The target is a DUF5659 domain-containing protein from Candidatus Roizmanbacteria.

Target sequence: MENTYRTKDLASAAMLIVKGHPMLQMEREAEICFFIFSSEQECERLSDQFFFGEVLVNARDYYEAMNRLKNKIFSYISYGKSHENTHIKQ

Starting nanobody, numbered sequentially along the chain: QVQLVESGGGLVQPGGSLRLSCAASGFTLSDYWMGWFRQDPGKEREFVAALPPGGGGPAYADSVKGRFTISRDNAKNTLYLQMNNPKPEDTAVYYCARIDFKVGRDSDPYKAYWGQGTQVTVSS

A model of the two together, with the target as the first chain:
């Protein structure tokens, strides 16, 4: 079983994609979207470097990855069960 | 105060057309990611269309591509969904949403603001 790296940080996820780490899947826990990557140790190291401002990426590639991720999140919003029968506060 | 008010729903014949509107107040609509979603009773909300801020191009669910068009009118601060050639499976309550994307290790990736919805019924 391959070890995975999990993050809810959209900026880190976009950076990892640009650095050649494809996202394996998205998971939703409650109403929080998590981005799942392989190569746990490498992705964690890159994410830490990114937090400290030590990662360089092509600006156009990062913009495109960000927009692609934002579009994917829309699909996960539709999976939410935040709206049941809505006569809660009449 | 962020407010989203949908209108324009109603009964439409298959193959006809209908335009939904979402009047936004409390913010400049073109500065935010906006979307249309739809929901049948007892089911989860389903993505329909998204429009990024600025001049970015829209995105659509596969089930509506080529039939629905999302757009906005900045002067009226209003989002639109043009529904052409609707089908009975398009029957739903349609919701307008503003999605605030967030970054940072301690932040959830988004927060959603919803309107109250407008019913669209496509007769068979």
């Amino acid at each position: 079983m391959e070890n995975t790296y999990r993050t809810k940080d959209l900026a880190s996820a976009a950076m990892l994609i640009v650095k050649g780490h494809p996202m394996l899947q998205m998971e939703r826990e409650a109403e929080i979207c998590f981005f799942i990557f392989s190569s746990e140790q490498e992705c964690e190291r890159l994410s830490d470097q990114f937090f400290f401002g030590e990662v360089l990426v092509n600006a156009r590639d990062y913009y495109e990855a960000m927009n692609r991720l934002k579009n994917k999140i829309f699909s996960y919003i539709s999976y939410g069960k935040s709206h049941e029968n809505t006569h809660i506060k009449q | 105060q962020v407010q989203l008010v949908e209108s324009g729903g109603g009964l439409v014949q298959p193959g006809g057309s209908l335009r939904l509107s979402c009047a936004a107040s409390g913010f400049t609509l073109s500065d935010y990611w906006m979307g249309w979603f739809r929901q049948d009773p007892g089911k989860e909300r389903e993505f329909v269309a998204a429009l990024p801020p600025g001049g970015g191009g829209p995105a659509y669910a596969d089930s509506v591509k080529g039939r629905f068009t999302i757009s906005r009118d900045n002067a009226k601060n209003t989002l639109y969904l043009q529904m052409n050639n609707p089908k009975p499976e398009d029957t739903a309550v349609y919701y307008c949403a503003r999605i605030d994307f967030k970054v940072g290790r301690d932040s959830d990736p988004y927060k959603a603001y919803w309107g109250q919805g407008t019913q669209v019924t496509v007769s068979s």

All structures and binding effects described here are predicted by computation, and none has been measured.

The first design changes the binder's Val103 to Leu in CDR3, where the valine rests against the target's Ala11. It comes out behind in the prediction relative to the parent sequence, meaning the best design so far. Leucine reaches the target's Leu10 as well, but two salt bridges disappear, from binder Glu44 to target Arg28 and from binder Asp108 to target Lys8. The longer side chain may disturb how the binder sits.

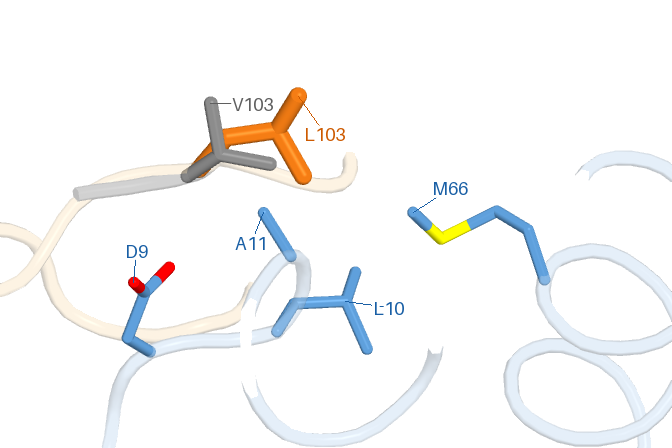
Val103 to Leu near target Leu10 and Ala11, with the old side chain in gray, the new one in orange and target residues in blue. Each close-up shows one of several predicted models, with close polar atoms joined by dashes; a bond that most other predictions lack is treated as absent in the text.

The next design pairs Phe101 to Tyr with Asp106 to Ser, both in CDR3. The phenylalanine lies against the target's Leu10, Lys70, Ile73 and Phe74, whereas the aspartate only grazes its Lys8. Together they are predicted to diminish binding. Tyrosine forms a hydrogen bond with the Lys70 backbone but gives up Phe74, and serine stays marginal. Either the lost ring contact or the lost negative charge near Lys8 could be responsible.

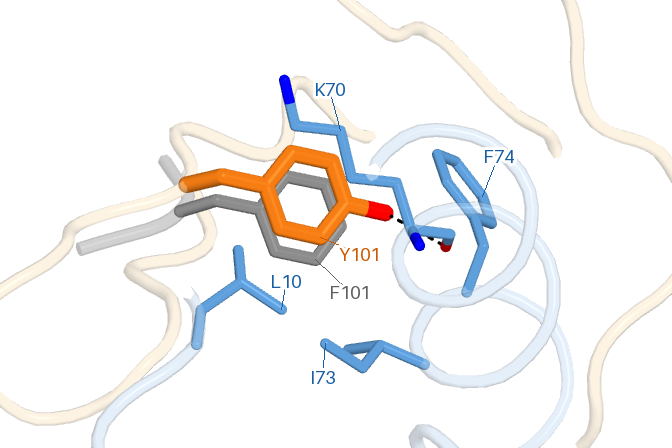
Phe101 to Tyr among target Leu10, Lys70, Ile73 and Phe74.

The binder's Ile99, early in CDR3, meets Phe74 and Ile77 on a target helix. Changing Ile99 to Pro is predicted to diminish binding sharply, and no reliable bound arrangement emerges. Proline probably cannot cover this hydrophobic patch, and its ring may distort the base of the loop.

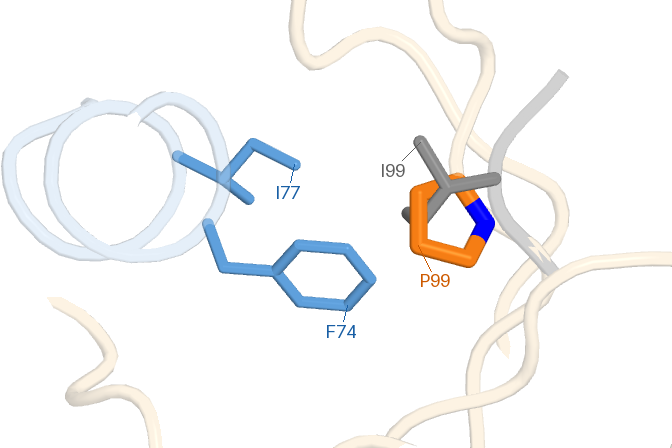
Ile99 to Pro, overlaid on the earlier design's pose, beside target Phe74 and Ile77.

In CDR1, Met34 to Phe replaces a residue that scarcely reaches the target's Phe74. Predicted binding is essentially unchanged. The new ring is just as peripheral, and the parent sequence keeps its methionine.

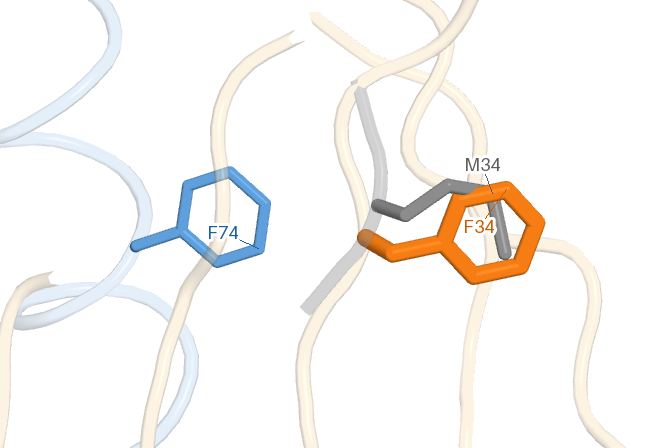
Met34 to Phe, shown with target Phe74.

Phe101 to Ala removes the binder's ring from among the target's Leu10, Lys70, Ile73 and Phe74. This design comes out far behind in the prediction. No dependable complex is found, which suggests that the ring is an anchor for which a methyl group cannot substitute.

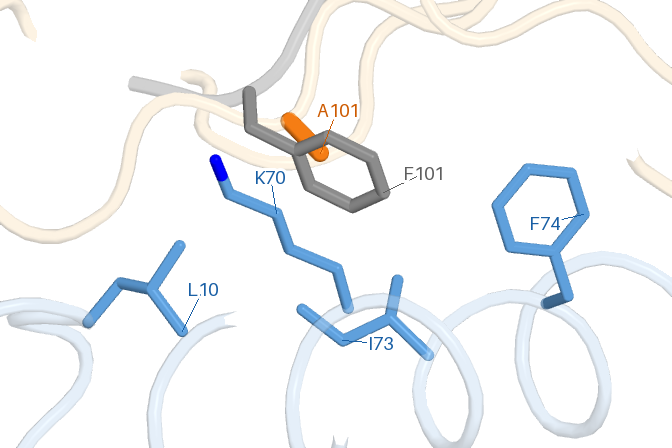
Phe101 to Ala, overlaid on the earlier design's pose, with target Leu10, Lys70, Ile73 and Phe74.

Further along CDR3, Pro109 sits against the target's strand residues Cys33 and Phe35. The replacement Pro109 to Gln is predicted to boost binding and enters the parent sequence. Glutamine forms hydrogen bonds with the backbone of target Lys8 and Cys33 and lies against Ile32, Cys33 and Ile73. The binder's Ser107 gains a backbone hydrogen bond to Lys8, while its Asp108 lets go of Lys8 and Ile32. An amide able to pair with the target's main chain seems to outweigh the lost salt bridge.

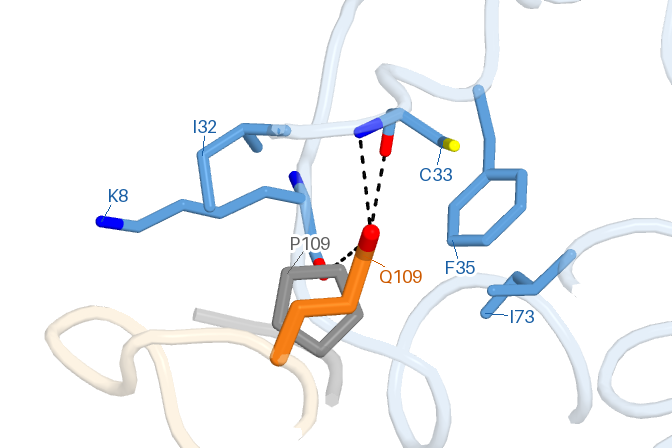
Pro109 to Gln near target Lys8, Ile32, Cys33, Phe35 and Ile73.

Phe101 to Ile puts a branched aliphatic side chain where the binder's ring meets target Leu10, Lys70, Ile73 and Phe74. The prediction places it far behind. Isoleucine keeps three of these partners but misses Ile73, and the binder's Tyr110 loses a hydrogen bond to the backbone of target Glu31. Hydrophobicity alone appears insufficient at a site suited to a broad, flat ring.

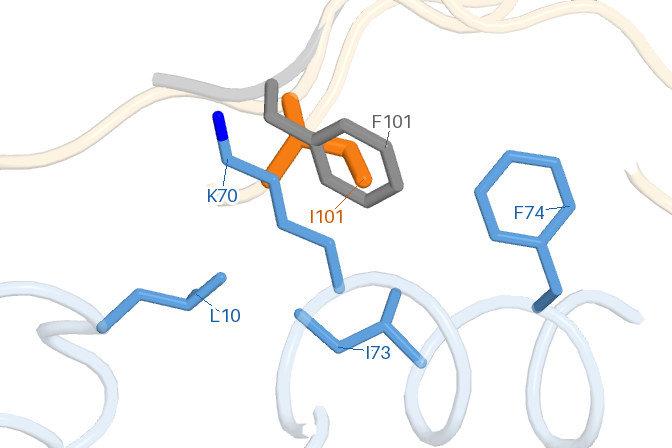
Phe101 to Ile among target Leu10, Lys70, Ile73 and Phe74.

At the start of CDR2, Ala50 to Pro alters another neighbour of the target's Phe74. The design comes out ahead in the prediction and becomes the parent sequence. Proline keeps that contact, and the binder shifts so that its framework residues Arg45 and Tyr95 meet target Ser78 and Tyr79, respectively. The compact ring may seat Phe74 more snugly, although the gain could also come from the altered pose.

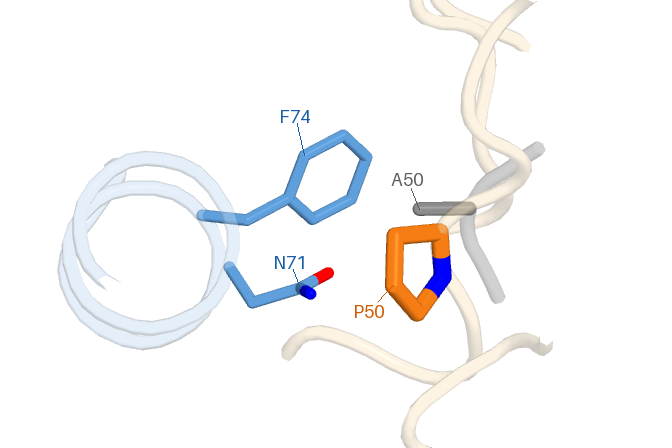
Ala50 to Pro beside target Asn71 and Phe74.

Another CDR3 design combines Phe101 to Tyr with Ala112 to Val. In the current pose the phenylalanine touches the target's Leu10, Lys70 and Ile73, while the alanine has no consistent partner. The pair is predicted to boost binding, and both replacements are carried forward. Tyrosine retains all three contacts and adds a hydrogen bond to the Lys70 backbone, and valine reaches target Ile77. The binder shifts again, bringing its Tyr110 against target Glu31 and releasing the Arg45 and Tyr95 contacts. Neither replacement can be credited alone, particularly as the same tyrosine fared worse earlier with a different partner and parent.

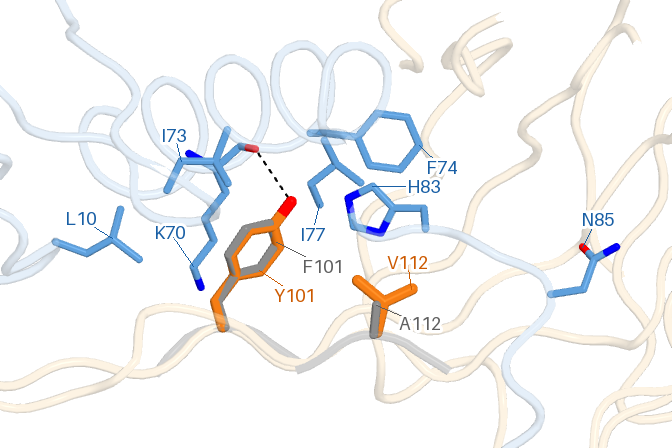
Phe101 to Tyr and Ala112 to Val, with target Leu10, Lys70, Ile73, Phe74 and Ile77.

Gly104 to Gln is then combined with Tyr110 to Phe, also in CDR3. The glycine's backbone forms a hydrogen bond with target Asp9, and the tyrosine bonds to the backbone of target Glu31 while lying against Glu31, Ile73 and Ile77. Predicted binding is greatly diminished. Glutamine only brushes Asp9, and the binder's neighbouring Val103 leaves target Ala11. Phenylalanine keeps both isoleucines but, lacking a hydroxyl, loses Glu31. Either missing hydrogen bond might explain the decline.

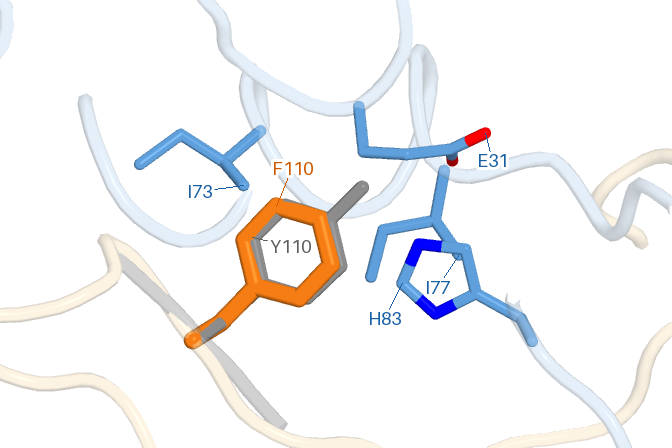
Tyr110 to Phe near target Glu31, Ile73 and Ile77.

Pro50 to Leu enlarges the CDR2 side chain facing the target's Phe74. This design falls far behind in the prediction. Leucine touches both Phe74 and target Asn71, and the binder's Trp33 also gains Phe74, so the contacts do not explain the result. Since alanine and proline both fit, the space may suit only a compact residue.

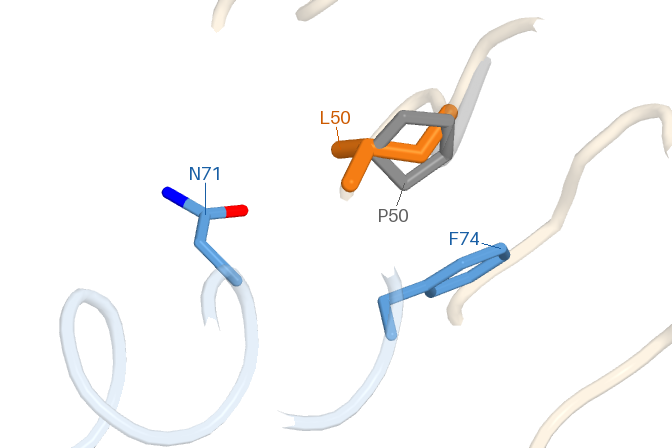
Pro50 to Leu beside target Asn71 and Phe74.

With Tyr101 to Asp, a short acid replaces the binder's ring that contacts target Leu10, Lys70 and Ile73 and bonds to the Lys70 backbone. The replacement is predicted to diminish binding severely, and the binder finds no convincing placement. Despite the nearby lysine, a charge is probably costly in this largely nonpolar site, and the aromatic surface is gone.

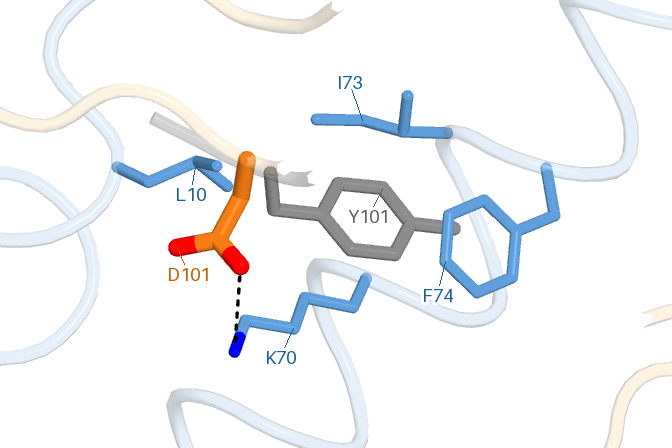
Tyr101 to Asp with target Leu10, Lys70, Ile73 and Phe74.

Gly104 to Tyr and Tyr110 to Asp together alter the binder residues that form hydrogen bonds with target Asp9 and Glu31, the second of which also covers Ile73 and Ile77. The design comes out far behind in the prediction. The new tyrosine lies on target Ala11 and Phe50 without the Asp9 bond, and aspartate hardly reaches Ile73. As the pose shifts, the binder's Arg105 loses its salt bridge to target Asp48, its Ser107 releases Lys8 and its Tyr101 leaves Leu10. Bulk at 104 or an acid near Glu31 could each unsettle the loop.

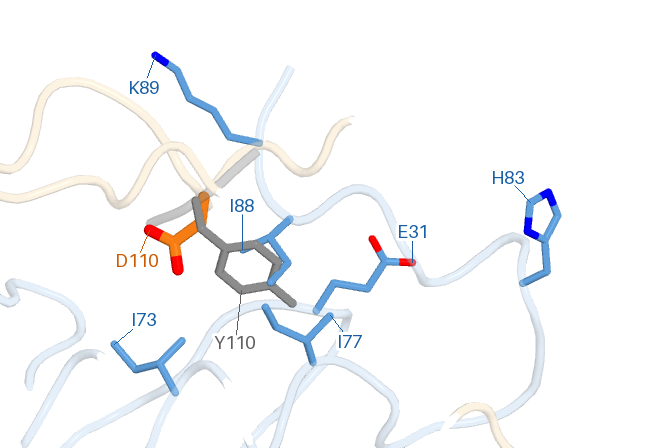
Tyr110 to Asp near target Glu31, Ile73 and Ile77.

Gln109 to Leu exchanges the binder's amide, bonded to the backbone of target Lys8 and Cys33, for a hydrocarbon of similar size. A large drop in binding is predicted. Leucine contacts target Leu10, Cys33, Phe35 and Ile73 but makes neither hydrogen bond, and the binder's Ser107 and Tyr110 lose theirs too. Glutamine therefore seems to organise a polar network that hydrophobic contact cannot replace.

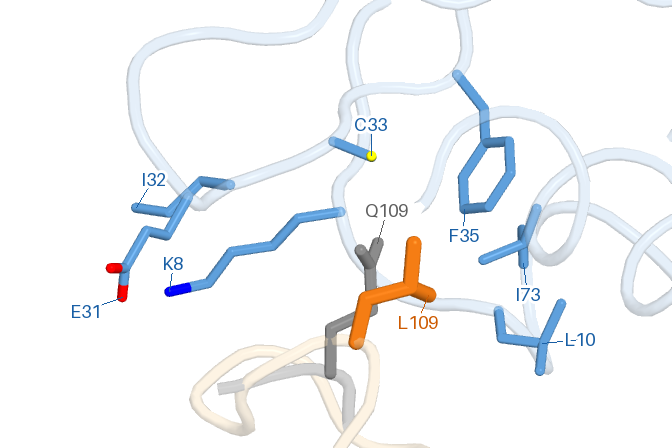
Gln109 to Leu among target Lys8, Leu10, Cys33, Phe35 and Ile73.

Gln109 to Pro restores the binder's starting residue in place of the same link to target Lys8 and Cys33. The prediction puts it far behind the parent sequence. Proline returns to target Cys33 and Phe35, and the binder's Asp108 recovers its salt bridge with Lys8, but the hydrogen bonds from positions 107, 109 and 110 vanish. Again the network appears to be worth more than the charge pair.

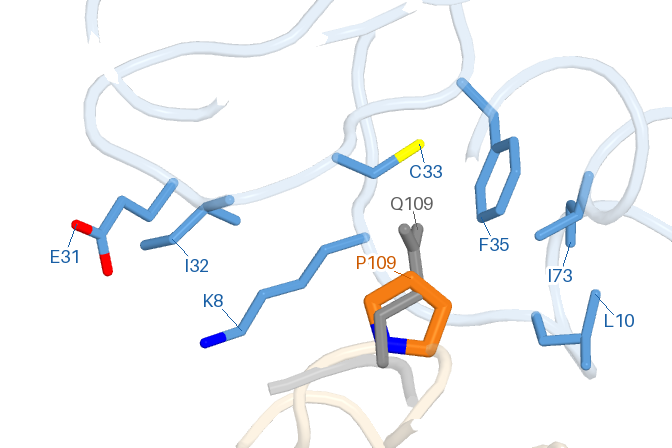
Gln109 to Pro near target Lys8, Glu31, Cys33 and Phe35.

Asp106 to Glu lengthens a CDR3 acid at the fringe of the target's Lys8. The design comes out level in the prediction. Glutamate makes no firmer contact, and aspartate is retained.

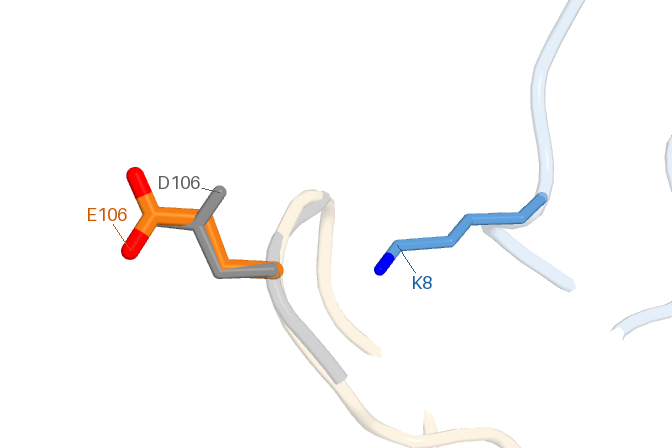
Asp106 to Glu beside target Lys8.

Tyr113 to Phe removes a hydroxyl from a CDR3 residue with no stable target contact. Predicted binding hardly moves, and the parent sequence stands. Phenylalanine touches target Ile88, while the binder's Tyr110 and Trp114 meet target Lys81 and Thr86, respectively. These contacts near the end of the target chain apparently add little.

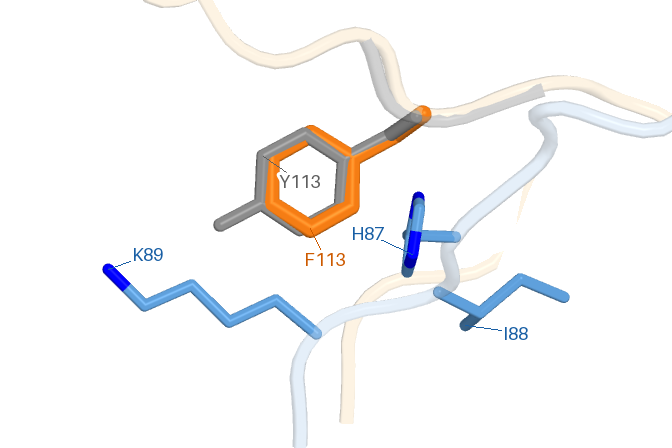
Tyr113 to Phe near target His87, Ile88 and Lys89.

The best design overall carries Ala50 to Pro, Phe101 to Tyr, Pro109 to Gln and Ala112 to Val. It comes out far ahead of the starting nanobody in the prediction, with a confidently modelled interface.

Final sequence: QVQLVESGGGLVQPGGSLRLSCAASGFTLSDYWMGWFRQDPGKEREFVAPLPPGGGGPAYADSVKGRFTISRDNAKNTLYLQMNNPKPEDTAVYYCARIDYKVGRDSDQYKVYWGQGTQVTVSS

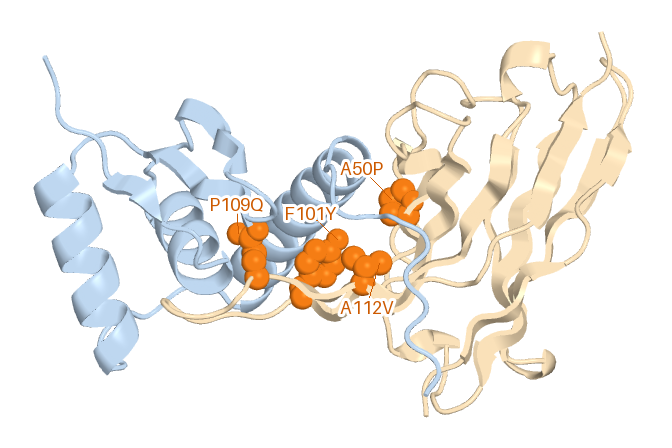
The final complex, with the target in pale blue, the binder in pale orange and side chains that differ from the start as orange spheres.

The predictions favor a binder that covers the target's helical Ile73, Phe74 and Ile77 with closely fitting nonpolar groups. Binder Phe37, Phe47, Ile99, Val112 and Trp114 supply much of this surface, together with a compact residue at 50, where proline does best. Position 101 calls for an aromatic ring between target Leu10, Lys70 and Ile73, with Trp33 also meeting Lys70. Around this core the predictions favor hydrogen bonds, above all from Gln109 to the backbone of target Lys8 and Cys33. Gly104 and Tyr110, which bond to target Asp9 and Glu31, are best kept, although they were only changed together. Binder Val103 and Arg105 complete the site at target Ala11 and Asp48, respectively. The replacements to avoid, by these predictions, are proline at 99, small, aliphatic or acidic residues at 101, leucine at 50 or 103, and nonpolar residues at 109.